Shaping an antibody Fv against the phosphocarrier protein NPr

A phenylalanine on one helix of NPr offers an aromatic ring in a site otherwise rich in charge. Aspartates lie near it, and another helix presents more aspartates, an arginine, a lysine and some small hydrophobic side chains. The target comes from Enterobacterales, and the binder is an antibody Fv.

Target sequence: MKTHEVIIRSEEGLHARPAADFVDKSISFTSKITLEKDGEIFNAKSITSVLSMGACKNDKIIIMADGADEAFAIADLTSLLNAVE

Starting design: VH: DVQLQESGPSLVKPSQTLSLTCSVTGDAALFLYWSWIRKFPGNRLEYMGYVSFFGSTYYNPSLKSRISITRDTSKNQYYLDLNSVTTEDTATYYCANRYPIYWGQGTLVTVSA VL: DIVLTQSPATLSVTPGNSVSLSCRASQSIEYHLHWYQQKSHESPRLLIKYIRLRESGIPSRFRGRGRGTRFRLSINSVETEDFGMYFCQQEYNNRITFGGGTKLEIK

Structure prediction before any mutation:
Amino acid sequence: MKTHEVIIRSEEGLHARPAADFVDKSISFTSKITLEKDGEIFNAKSITSVLSMGACKNDKIIIMADGADEAFAIADLTSLLNAVE
Amino acid sequence: DVQLQESGPSLVKPSQTLSLTCSVTGDAALFLYWSWIRKFPGNRLEYMGYVSFFGSTYYNPSLKSRISITRDTSKNQYYLDLNSVTTEDTATYYCANRYPIYWGQGTLVTVSA
Amino acid sequence: DIVLTQSPATLSVTPGNSVSLSCRASQSIEYHLHWYQQKSHESPRLLIKYIRLRESGIPSRFRGRGRGTRFRLSINSVETEDFGMYFCQQEYNNRITFGGGTKLEIK
Repeated sequence: MKTHEVIIRSEEGLHARPAADFVDKSISFTSKITLEKDGEIFNAKSITSVLSMGACKNDKIIIMADGADEAFAIADLTSLLNAVE
Repeated sequence: DVQLQESGPSLVKPSQTLSLTCSVTGDAALFLYWSWIRKFPGNRLEYMGYVSFFGSTYYNPSLKSRISITRDTSKNQYYLDLNSVTTEDTATYYCANRYPIYWGQGTLVTVSA
Repeated sequence: DIVLTQSPATLSVTPGNSVSLSCRASQSIEYHLHWYQQKSHESPRLLIKYIRLRESGIPSRFRGRGRGTRFRLSINSVETEDFGMYFCQQEYNNRITFGGGTKLEIK
């Protein structure tokens, strides 16, 4: 399992299109991918779970990936969240 | 489990519009982007574009003026319209998810007079 | 768009021999290079992702390597089930393109 902490940069937070892009990328990996915010765990492959997390710009979240492609999942999802739109 | 199935005509005349449907069953609600890909008789693959759950699209620049990809979320169906076809559009057409991991079986469309 | 150029277009090989397939990108795509196999009458199947990570069930005789703009797929001791088309594919900056393909056929 690999974990990585990121700060949300999107002005929209992790909502609407940023959330859809993140979830869609997460689904492309075979690893189990979860997010943690304020001690709560969310399913990165579920749009409703990610939206319920309520992450806003400057919020800190932890990406957790467990599986054969976990290293690439962490790298790509971190890069996606760090990209400024 | 996700299953994708292409449907539509197998023969289209030049200058007409090629229209195909992708029907998605199983856990299709997990996928927010759906794409069309085609394979030419010479075995070349071309990524045609996608439509998102929110209706946003990406189209391959080589097709931009001729292609439309749309969706009907109430039916779990996604559509390809390719206008003004020529014999060079003869190909096997696949629907797939965005990055593509899940593929339909493909449907051969022949463009001829 | 990023162009992927595959060579050779056709590889004729006797089963048991080893082969190497090339894929070249028109610009750096970092690690965003994937390989697909398509046998006759089948849909494309993801073989290797991120240059060298084999998908579940893919034999170890398939190996990928490379970085940046130059990538190779090696098949040690080709088996009869390996004949078919091989495509490289990239997704750098969410712009998906395929290489022109290499046909692996029996000599």

Every structure and outcome here is a computational prediction about the interface, and none is measured. Binder residues carry H: for the heavy chain or L: for the light, numbered sequentially along each chain, while target residues have no prefix. Each variant is made from the running best, initially the starting design, and compared with it.

Problem. What verdict would you give H:leucine 30 to alanine, H:phenylalanine 31 to glycine, L:tyrosine 31 to leucine and L:tyrosine 50 to threonine for predicted binding?

Solution. Strongly unfavourable; predicted binding falls far, and the variant is dropped. No reliable complex emerges, so only the old contacts can guide us. Both tyrosines lie against Phe72 and hydrogen-bond to Asp76, while H:Phe31 covers Ile27 and H:Leu30 grazes it. Shrinking them all plausibly strips too much from both ends of the site.

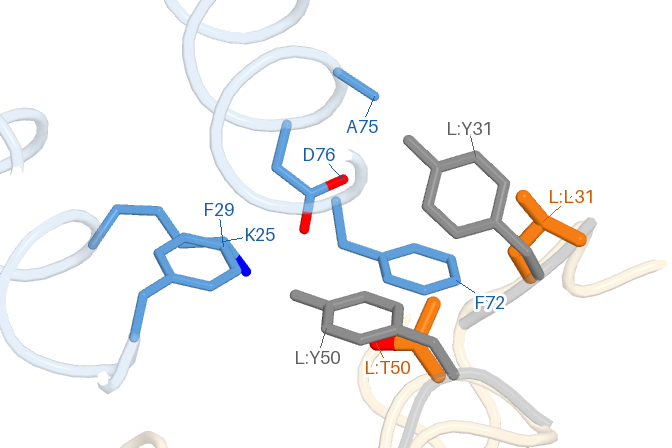
L:tyrosine 50 to threonine and L:tyrosine 31 to leucine, laid onto the earlier pose near Phe72 and Asp76, with old side chains gray, new ones orange and target residues blue. The close-ups each come from a single predicted structure, whose polar contacts are dashed; the description keeps to bonds found in a majority of the models.

Problem. Is the variant with H:leucine 30 to methionine and H:leucine 32 to isoleucine predicted to be the better binder?

Solution. No, it is predicted comparable and is not kept. In CDR-H1, H:Ile32 covers Ala20, Val23 and Ile47 just as leucine does, and position 30 stays at the fringe of Ile27. This hydrophobic patch seems to accept either shape.

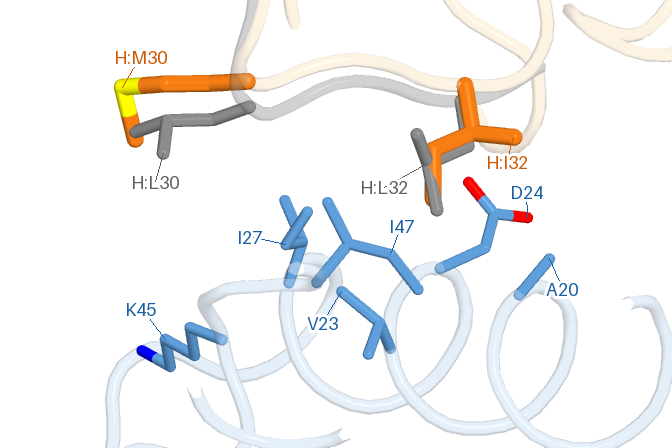
H:leucine 32 to isoleucine and H:leucine 30 to methionine, with Ala20, Val23, Ile27 and Ile47.

Problem. Do H:tyrosine 33 to phenylalanine and L:tyrosine 50 to histidine impair predicted binding?

Solution. No; predicted binding is left about intact, and the running best stands. H:Phe33 still rests on Ala20, Asp21 and Asp24, and L:His50 on Phe29 and Phe72. The tyrosines' hydrogen bonds to Asp21 and Asp76 disappear, suggesting that they are dispensable while the rings remain.

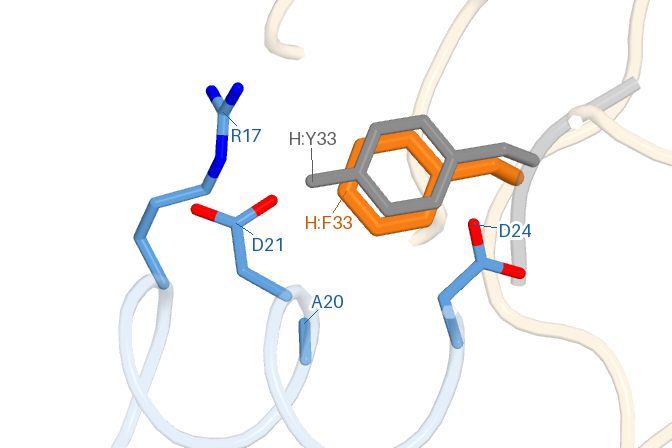
H:tyrosine 33 to phenylalanine, beside Ala20, Asp21 and Asp24.

Problem. Say whether H:arginine 98 to histidine with L:tyrosine 50 to isoleucine hurts or helps predicted binding.

Solution. It hurts greatly in the prediction, and the pair is discarded. The binder cannot be placed with confidence. H:Arg98, in CDR-H3, forms salt bridges with Asp21 and Asp24, which a shorter, mostly neutral histidine is unlikely to replace. The ring against Phe29 and Phe72 also goes, so either loss could be responsible.

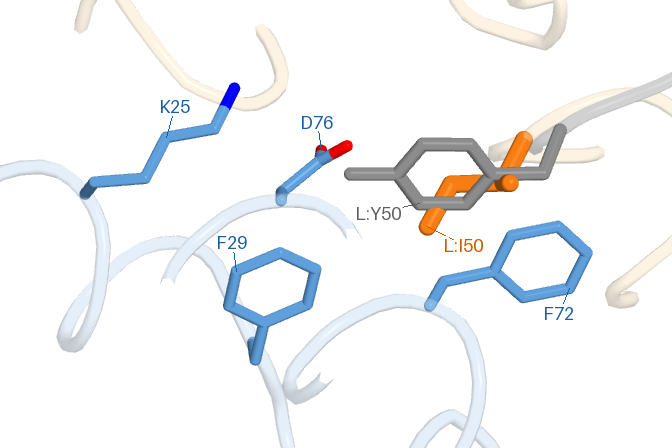
L:tyrosine 50 to isoleucine, laid onto the earlier pose near Phe29, Phe72 and Asp76.

Problem. How would you judge H:tyrosine 33 to arginine with L:leucine 53 to lysine for predicted binding?

Solution. Very unfavourable; predicted binding drops sharply, and neither is kept. Positive charges look attractive, since the old residues touch Asp21, Asp24 and Asp69, yet no trustworthy pose results. Arginine may crowd H:Arg98, and lysine may suit Phe72 less well than leucine does, but these are guesses.

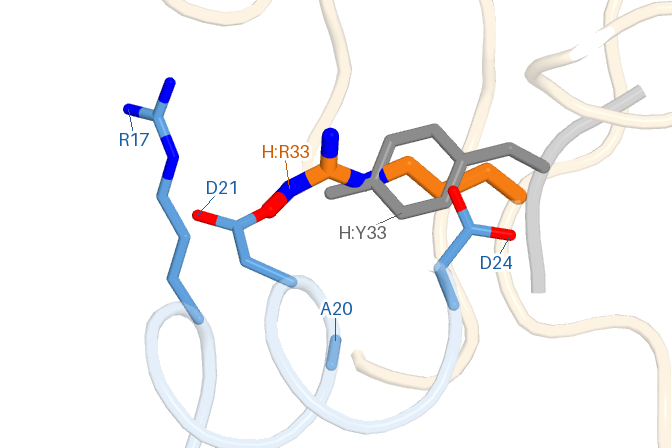
H:tyrosine 33 to arginine, with Arg17, Ala20, Asp21 and Asp24.

Problem. Is a better binder predicted from H:tyrosine 33 to valine, H:tyrosine 99 to arginine, L:tyrosine 31 to lysine and L:leucine 53 to methionine?

Solution. No, it is predicted far worse and is set aside. Its placement is uncertain. H:Tyr99 lies along Asp24, Lys25 and Ser28, and arginine there would bring like charge toward Lys25. Rings also vanish beside Ala20 and Phe72, so the cause may be spread across the interface.

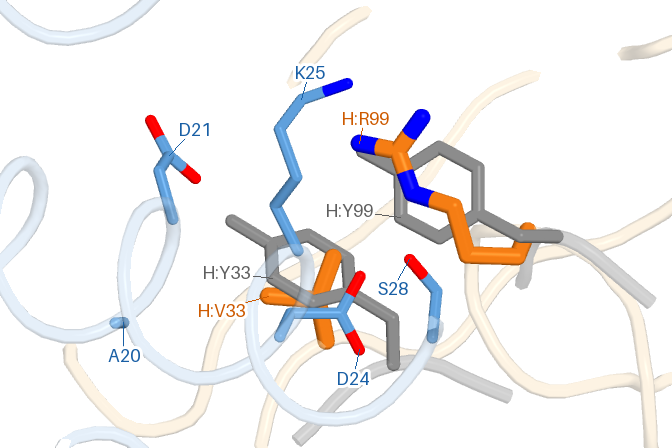
H:tyrosine 99 to arginine and H:tyrosine 33 to valine, near Ala20, Asp24, Lys25 and Ser28.

Problem. Is predicted binding impaired by H:tyrosine 33 to aspartate, H:tyrosine 99 to tryptophan, L:tyrosine 50 to glycine and L:glutamate 91 to aspartate?

Solution. Yes, predicted binding is severely impaired, and the running best stays. Without a dependable structure, we can only name suspects. H:Asp33 would face the like charges of Asp21 and Asp24, glycine leaves nothing to cover Phe29, and tryptophan needs extra room. L:Asp91 may also fall short of the salt bridge that glutamate makes with Lys25.

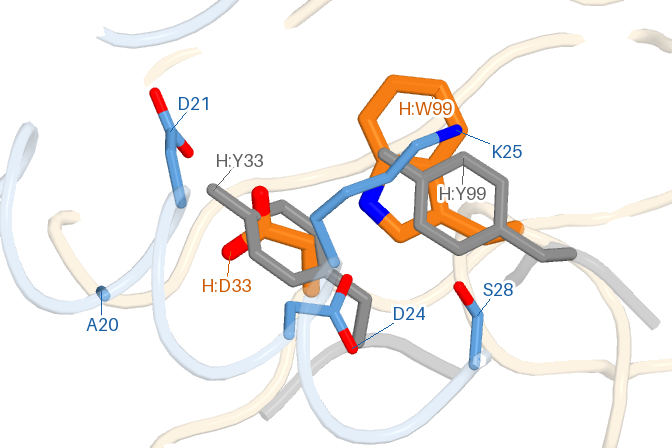
H:tyrosine 99 to tryptophan and H:tyrosine 33 to aspartate, near Asp21, Asp24 and Lys25.

Problem. Say whether H:tyrosine 99 to isoleucine with H:isoleucine 101 to proline hurts or helps in the model.

Solution. It hurts predicted binding badly and is not carried forward. Both original CDR-H3 residues touch Ser28, and the variant finds no convincing fit. Isoleucine lacks tyrosine's flat reach along the helix, while proline could bend the loop.

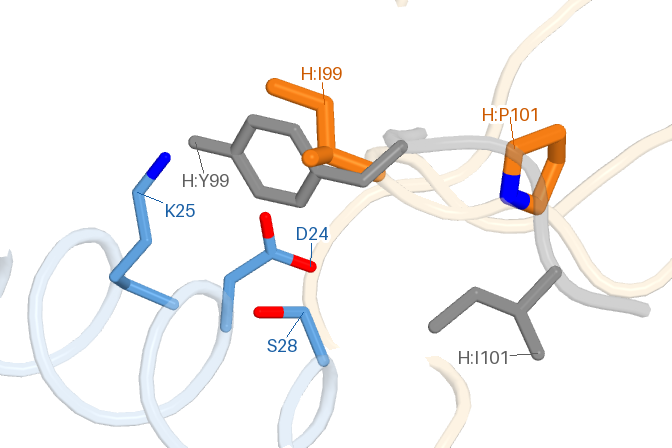
H:tyrosine 99 to isoleucine and H:isoleucine 101 to proline, facing Asp24, Lys25 and Ser28.

Problem. What is your verdict on predicted binding for H:tyrosine 33 to histidine, H:arginine 98 to asparagine, L:tyrosine 31 to valine and L:histidine 32 to alanine?

Solution. Unfavourable; predicted binding goes far down, and the variant is rejected. Again the pose is unresolved. Asparagine removes the positive charge paired with Asp21 and Asp24, and valine cannot hydrogen-bond to Asp76 as L:Tyr31 does. L:His32 only brushes Asp76, making it a less obvious suspect.

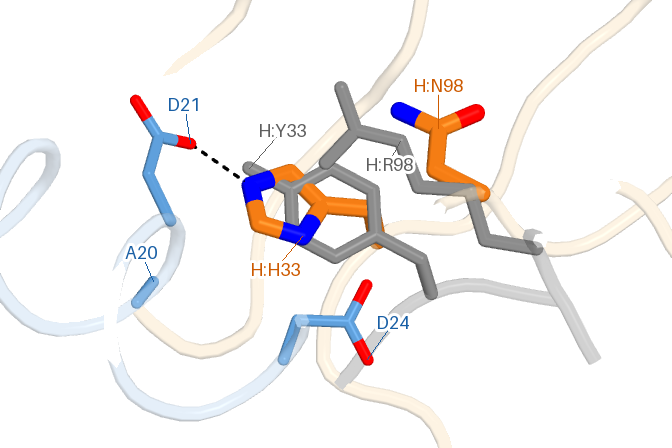
H:tyrosine 33 to histidine and H:arginine 98 to asparagine, near Ala20, Asp21 and Asp24.

Problem. Is the variant with H:phenylalanine 31 to leucine and L:glutamate 91 to tyrosine predicted to bind better?

Solution. No, it is predicted about equal, so the running best is unchanged. H:Leu31 loses hold of Ile27, while L:Leu53 picks up Ala68. Tyrosine gives up the salt bridge to Lys25 but also removes a negative charge near Asp76. These gains and losses may cancel.

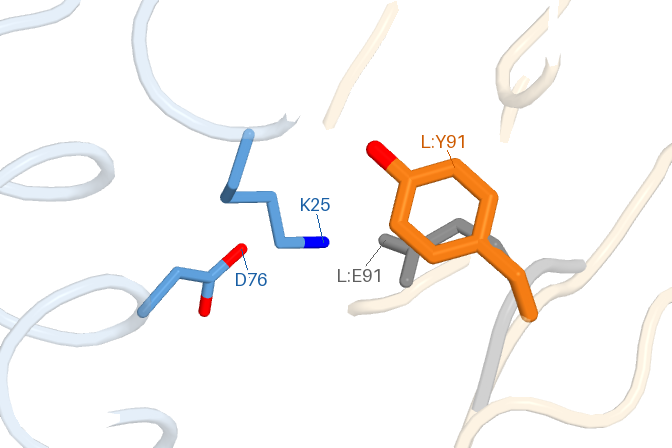
L:glutamate 91 to tyrosine, with Lys25 and Asp76.

Problem. Do H:tyrosine 33 to serine and H:isoleucine 101 to glutamine impair predicted binding?

Solution. No, they improve predicted binding, and both enter the running best. In place of a ring spanning Ala20, Asp21 and Asp24, H:Ser33 hydrogen-bonds to Asp24 through both backbone and side chain. H:Gln101 keeps the contact with Ser28 and adds a hydrogen bond to its backbone. CDR-H1 also rearranges, with H:Leu32 leaving its patch for Ile27 and H:Phe31 reaching Ile47. Well-placed polar groups probably suit this helix face, though the two substitutions share the credit.

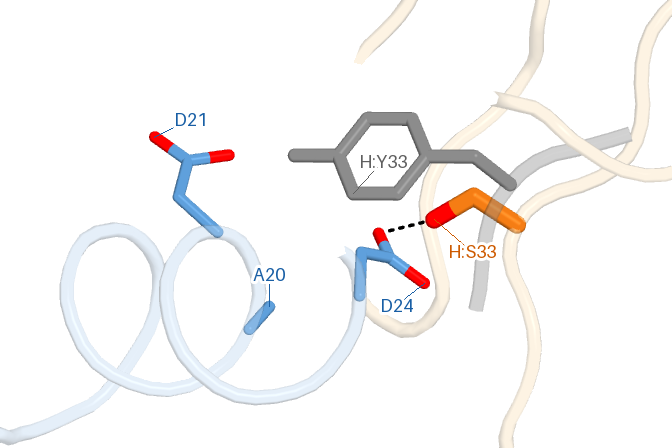
H:tyrosine 33 to serine, beside Ala20, Asp21 and Asp24.

Problem. Say whether H:phenylalanine 54 to tyrosine with L:tyrosine 31 to lysine hurts or helps predicted binding.

Solution. It hurts; predicted binding is worse, and neither stays. H:Tyr54 covers Ala16 and Ala20 as before. L:Lys31 still touches Phe72 but loses the hydrogen bond to Asp76 and forms no salt bridge in exchange, which makes it the likelier cause. Opposite charges nearby do not guarantee a pairing.

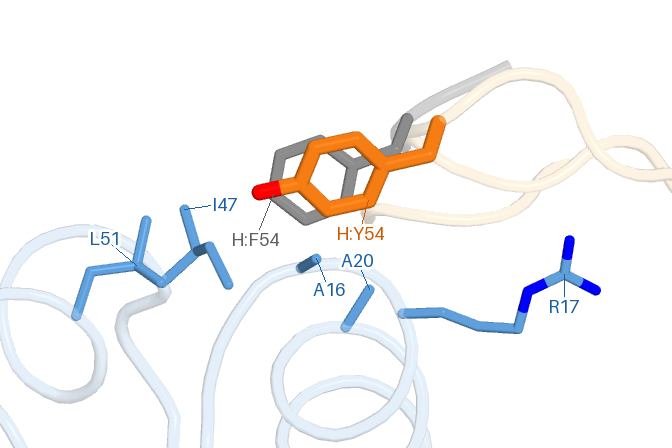
H:phenylalanine 54 to tyrosine, near Ala16, Arg17 and Ala20.

Problem. What verdict would you give H:glutamine 101 to leucine with L:tyrosine 50 to methionine for predicted binding?

Solution. Unfavourable; predicted binding declines, and the pair is dropped. Leucine loses Ser28 and only skims Ile27. Methionine keeps Phe29 and Phe72 but gives up the hydrogen bond to Asp76. Since the histidine variant tolerates losing that bond, the missing glutamine is the stronger suspect.

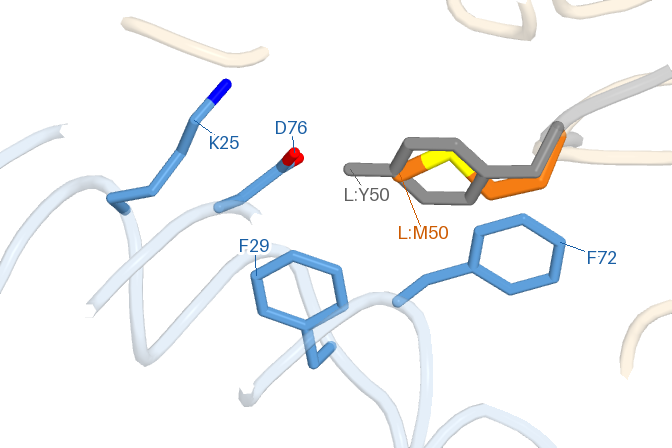
L:tyrosine 50 to methionine, with Phe29, Phe72 and Asp76.

Problem. Is the variant with H:phenylalanine 53 to tyrosine and H:tyrosine 99 to isoleucine the better binder in the model?

Solution. No, it is predicted far worse and is discarded. H:Tyr53 preserves the contact with Ile47, but H:Ile99 reaches only Ser28, abandoning Asp24 and Lys25. Tyrosine's broad contact with the helix appears important, which fits the poor showing of every variant that replaces H:Tyr99.

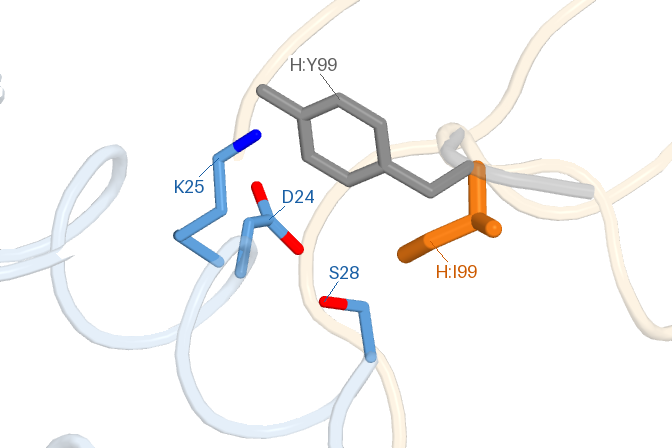
H:tyrosine 99 to isoleucine, facing Asp24, Lys25 and Ser28.

Problem. Do H:phenylalanine 31 to valine and H:serine 56 to aspartate impair predicted binding?

Solution. No, predicted binding improves, and this becomes the running best. In CDR-H2, H:Asp56 settles against the oppositely charged Arg17, which serine hardly reaches. Valine gives up Ile47 and has no lasting contact itself, but H:Leu32 regains Val23 and Ile47. Charge matching, extra room in CDR-H1 or both may explain the gain.

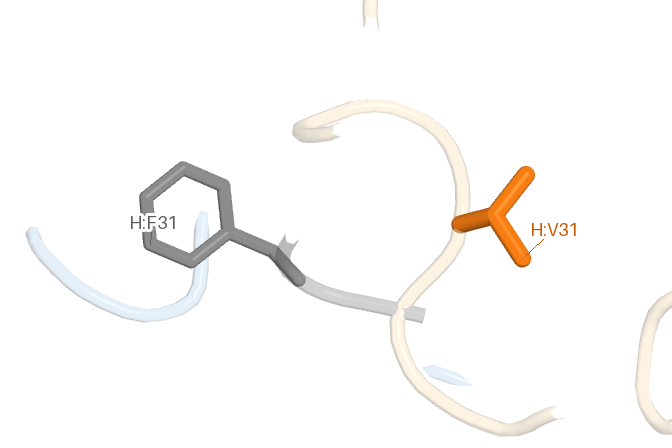
H:phenylalanine 31 to valine, with the old binder laid onto the new pose and no target residue near enough to draw.

Problem. Say whether H:tryptophan 34 to tyrosine, H:serine 52 to lysine, H:phenylalanine 53 to leucine and L:leucine 53 to valine hurt or help predicted binding.

Solution. They help in the prediction, and all join the running best. Where serine makes no contact, H:Lys52 forms a salt bridge with Asp21, which H:Arg98 releases. L:Val53 extends its position's contact from Asp69 to Ala68 and Phe72. H:Leu53 leaves Ile47, and H:Val31 takes over from H:Leu32 on Val23 and Ile47, adding Ala20. Position 34 stays off the target, so contacts do not reveal its role. The lysine and closer hydrophobic fit are plausible contributors, but neither is tested alone.

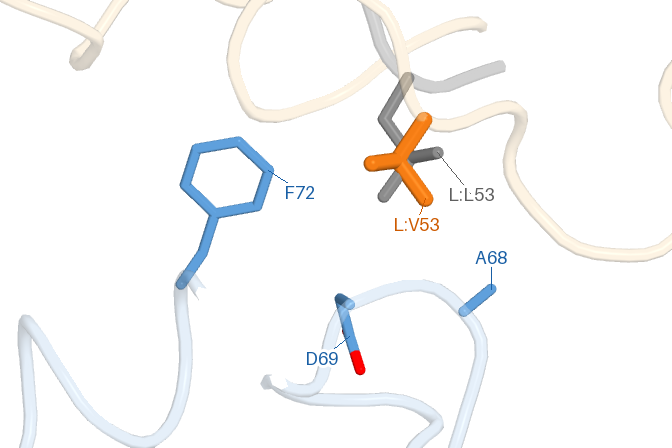
L:leucine 53 to valine, with Ala68, Asp69 and Phe72.

Problem. How would you judge H:alanine 28 to leucine with L:tyrosine 50 to glutamine for predicted binding?

Solution. Neutral; predicted binding is about flat, and the pair is not kept. Leucine makes fuller contact with Ile27 than alanine does. Glutamine retains Phe72 but loses Phe29 and the hydrogen bonds to Lys25 and Asp76, while H:Val31 slips off Ala20. The leucine may offset these losses.

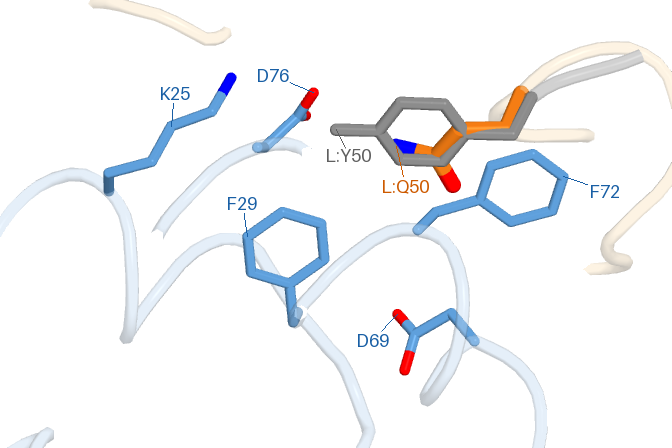
L:tyrosine 50 to glutamine, near Lys25, Phe29, Phe72 and Asp76.

The overall best carries H:Val31, H:Ser33, H:Tyr34, H:Lys52, H:Leu53, H:Asp56, H:Gln101 and L:Val53. It is predicted to bind far better than the starting design, with a confidently modelled interface.

Final design: VH: DVQLQESGPSLVKPSQTLSLTCSVTGDAALVLSYSWIRKFPGNRLEYMGYVKLFGDTYYNPSLKSRISITRDTSKNQYYLDLNSVTTEDTATYYCANRYPQYWGQGTLVTVSA VL: DIVLTQSPATLSVTPGNSVSLSCRASQSIEYHLHWYQQKSHESPRLLIKYIRVRESGIPSRFRGRGRGTRFRLSINSVETEDFGMYFCQQEYNNRITFGGGTKLEIK

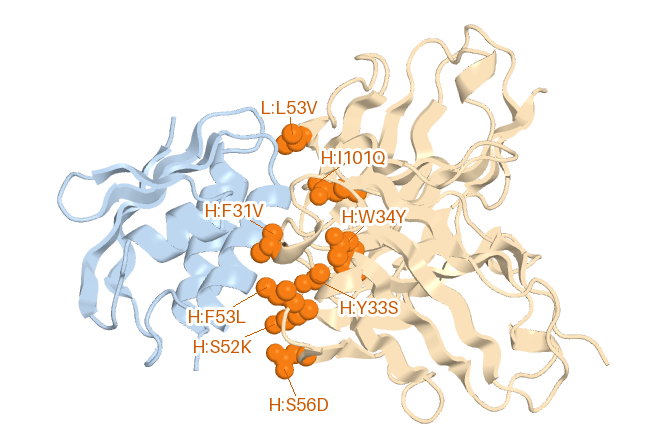
The final complex, with the target pale blue, the binder pale orange and side chains that differ from the start as orange spheres.

Along the helix from Arg17 to Ser28, the predictions favor matched polar partners: H:Asp56 for Arg17, H:Lys52 for Asp21, a small hydrogen-bonding H:Ser33 for Asp24 and H:Gln101 for the Ser28 backbone. H:Tyr99 supplies a broad ring over Asp24, Lys25 and Ser28. The hydrophobic surfaces suit aliphatic residues, with H:Val31 on Ala20, Val23 and Ile47 and H:Leu32 on Ile27, alongside the ring of H:Phe54 at Ala16.

Around Phe72 and Asp76, the predictions favor L:Tyr31 and L:Tyr50, which offer both a ring and a hydroxyl, although variants with histidine or glutamine at light-chain position 50 hold level. Compact L:Val53 fits beside Phe72, and the framework residue L:Lys49 pairs with Asp69.

The predictions discourage replacing H:Tyr99 or L:Tyr31, stripping several aromatic contacts at once, and adding charge merely because an opposite charge is near. Variants lacking H:Arg98 also fare badly while it bridges Asp21 and Asp24, though it has no steady contact in the final model. Because substitutions always come in groups, these preferences remain inferences.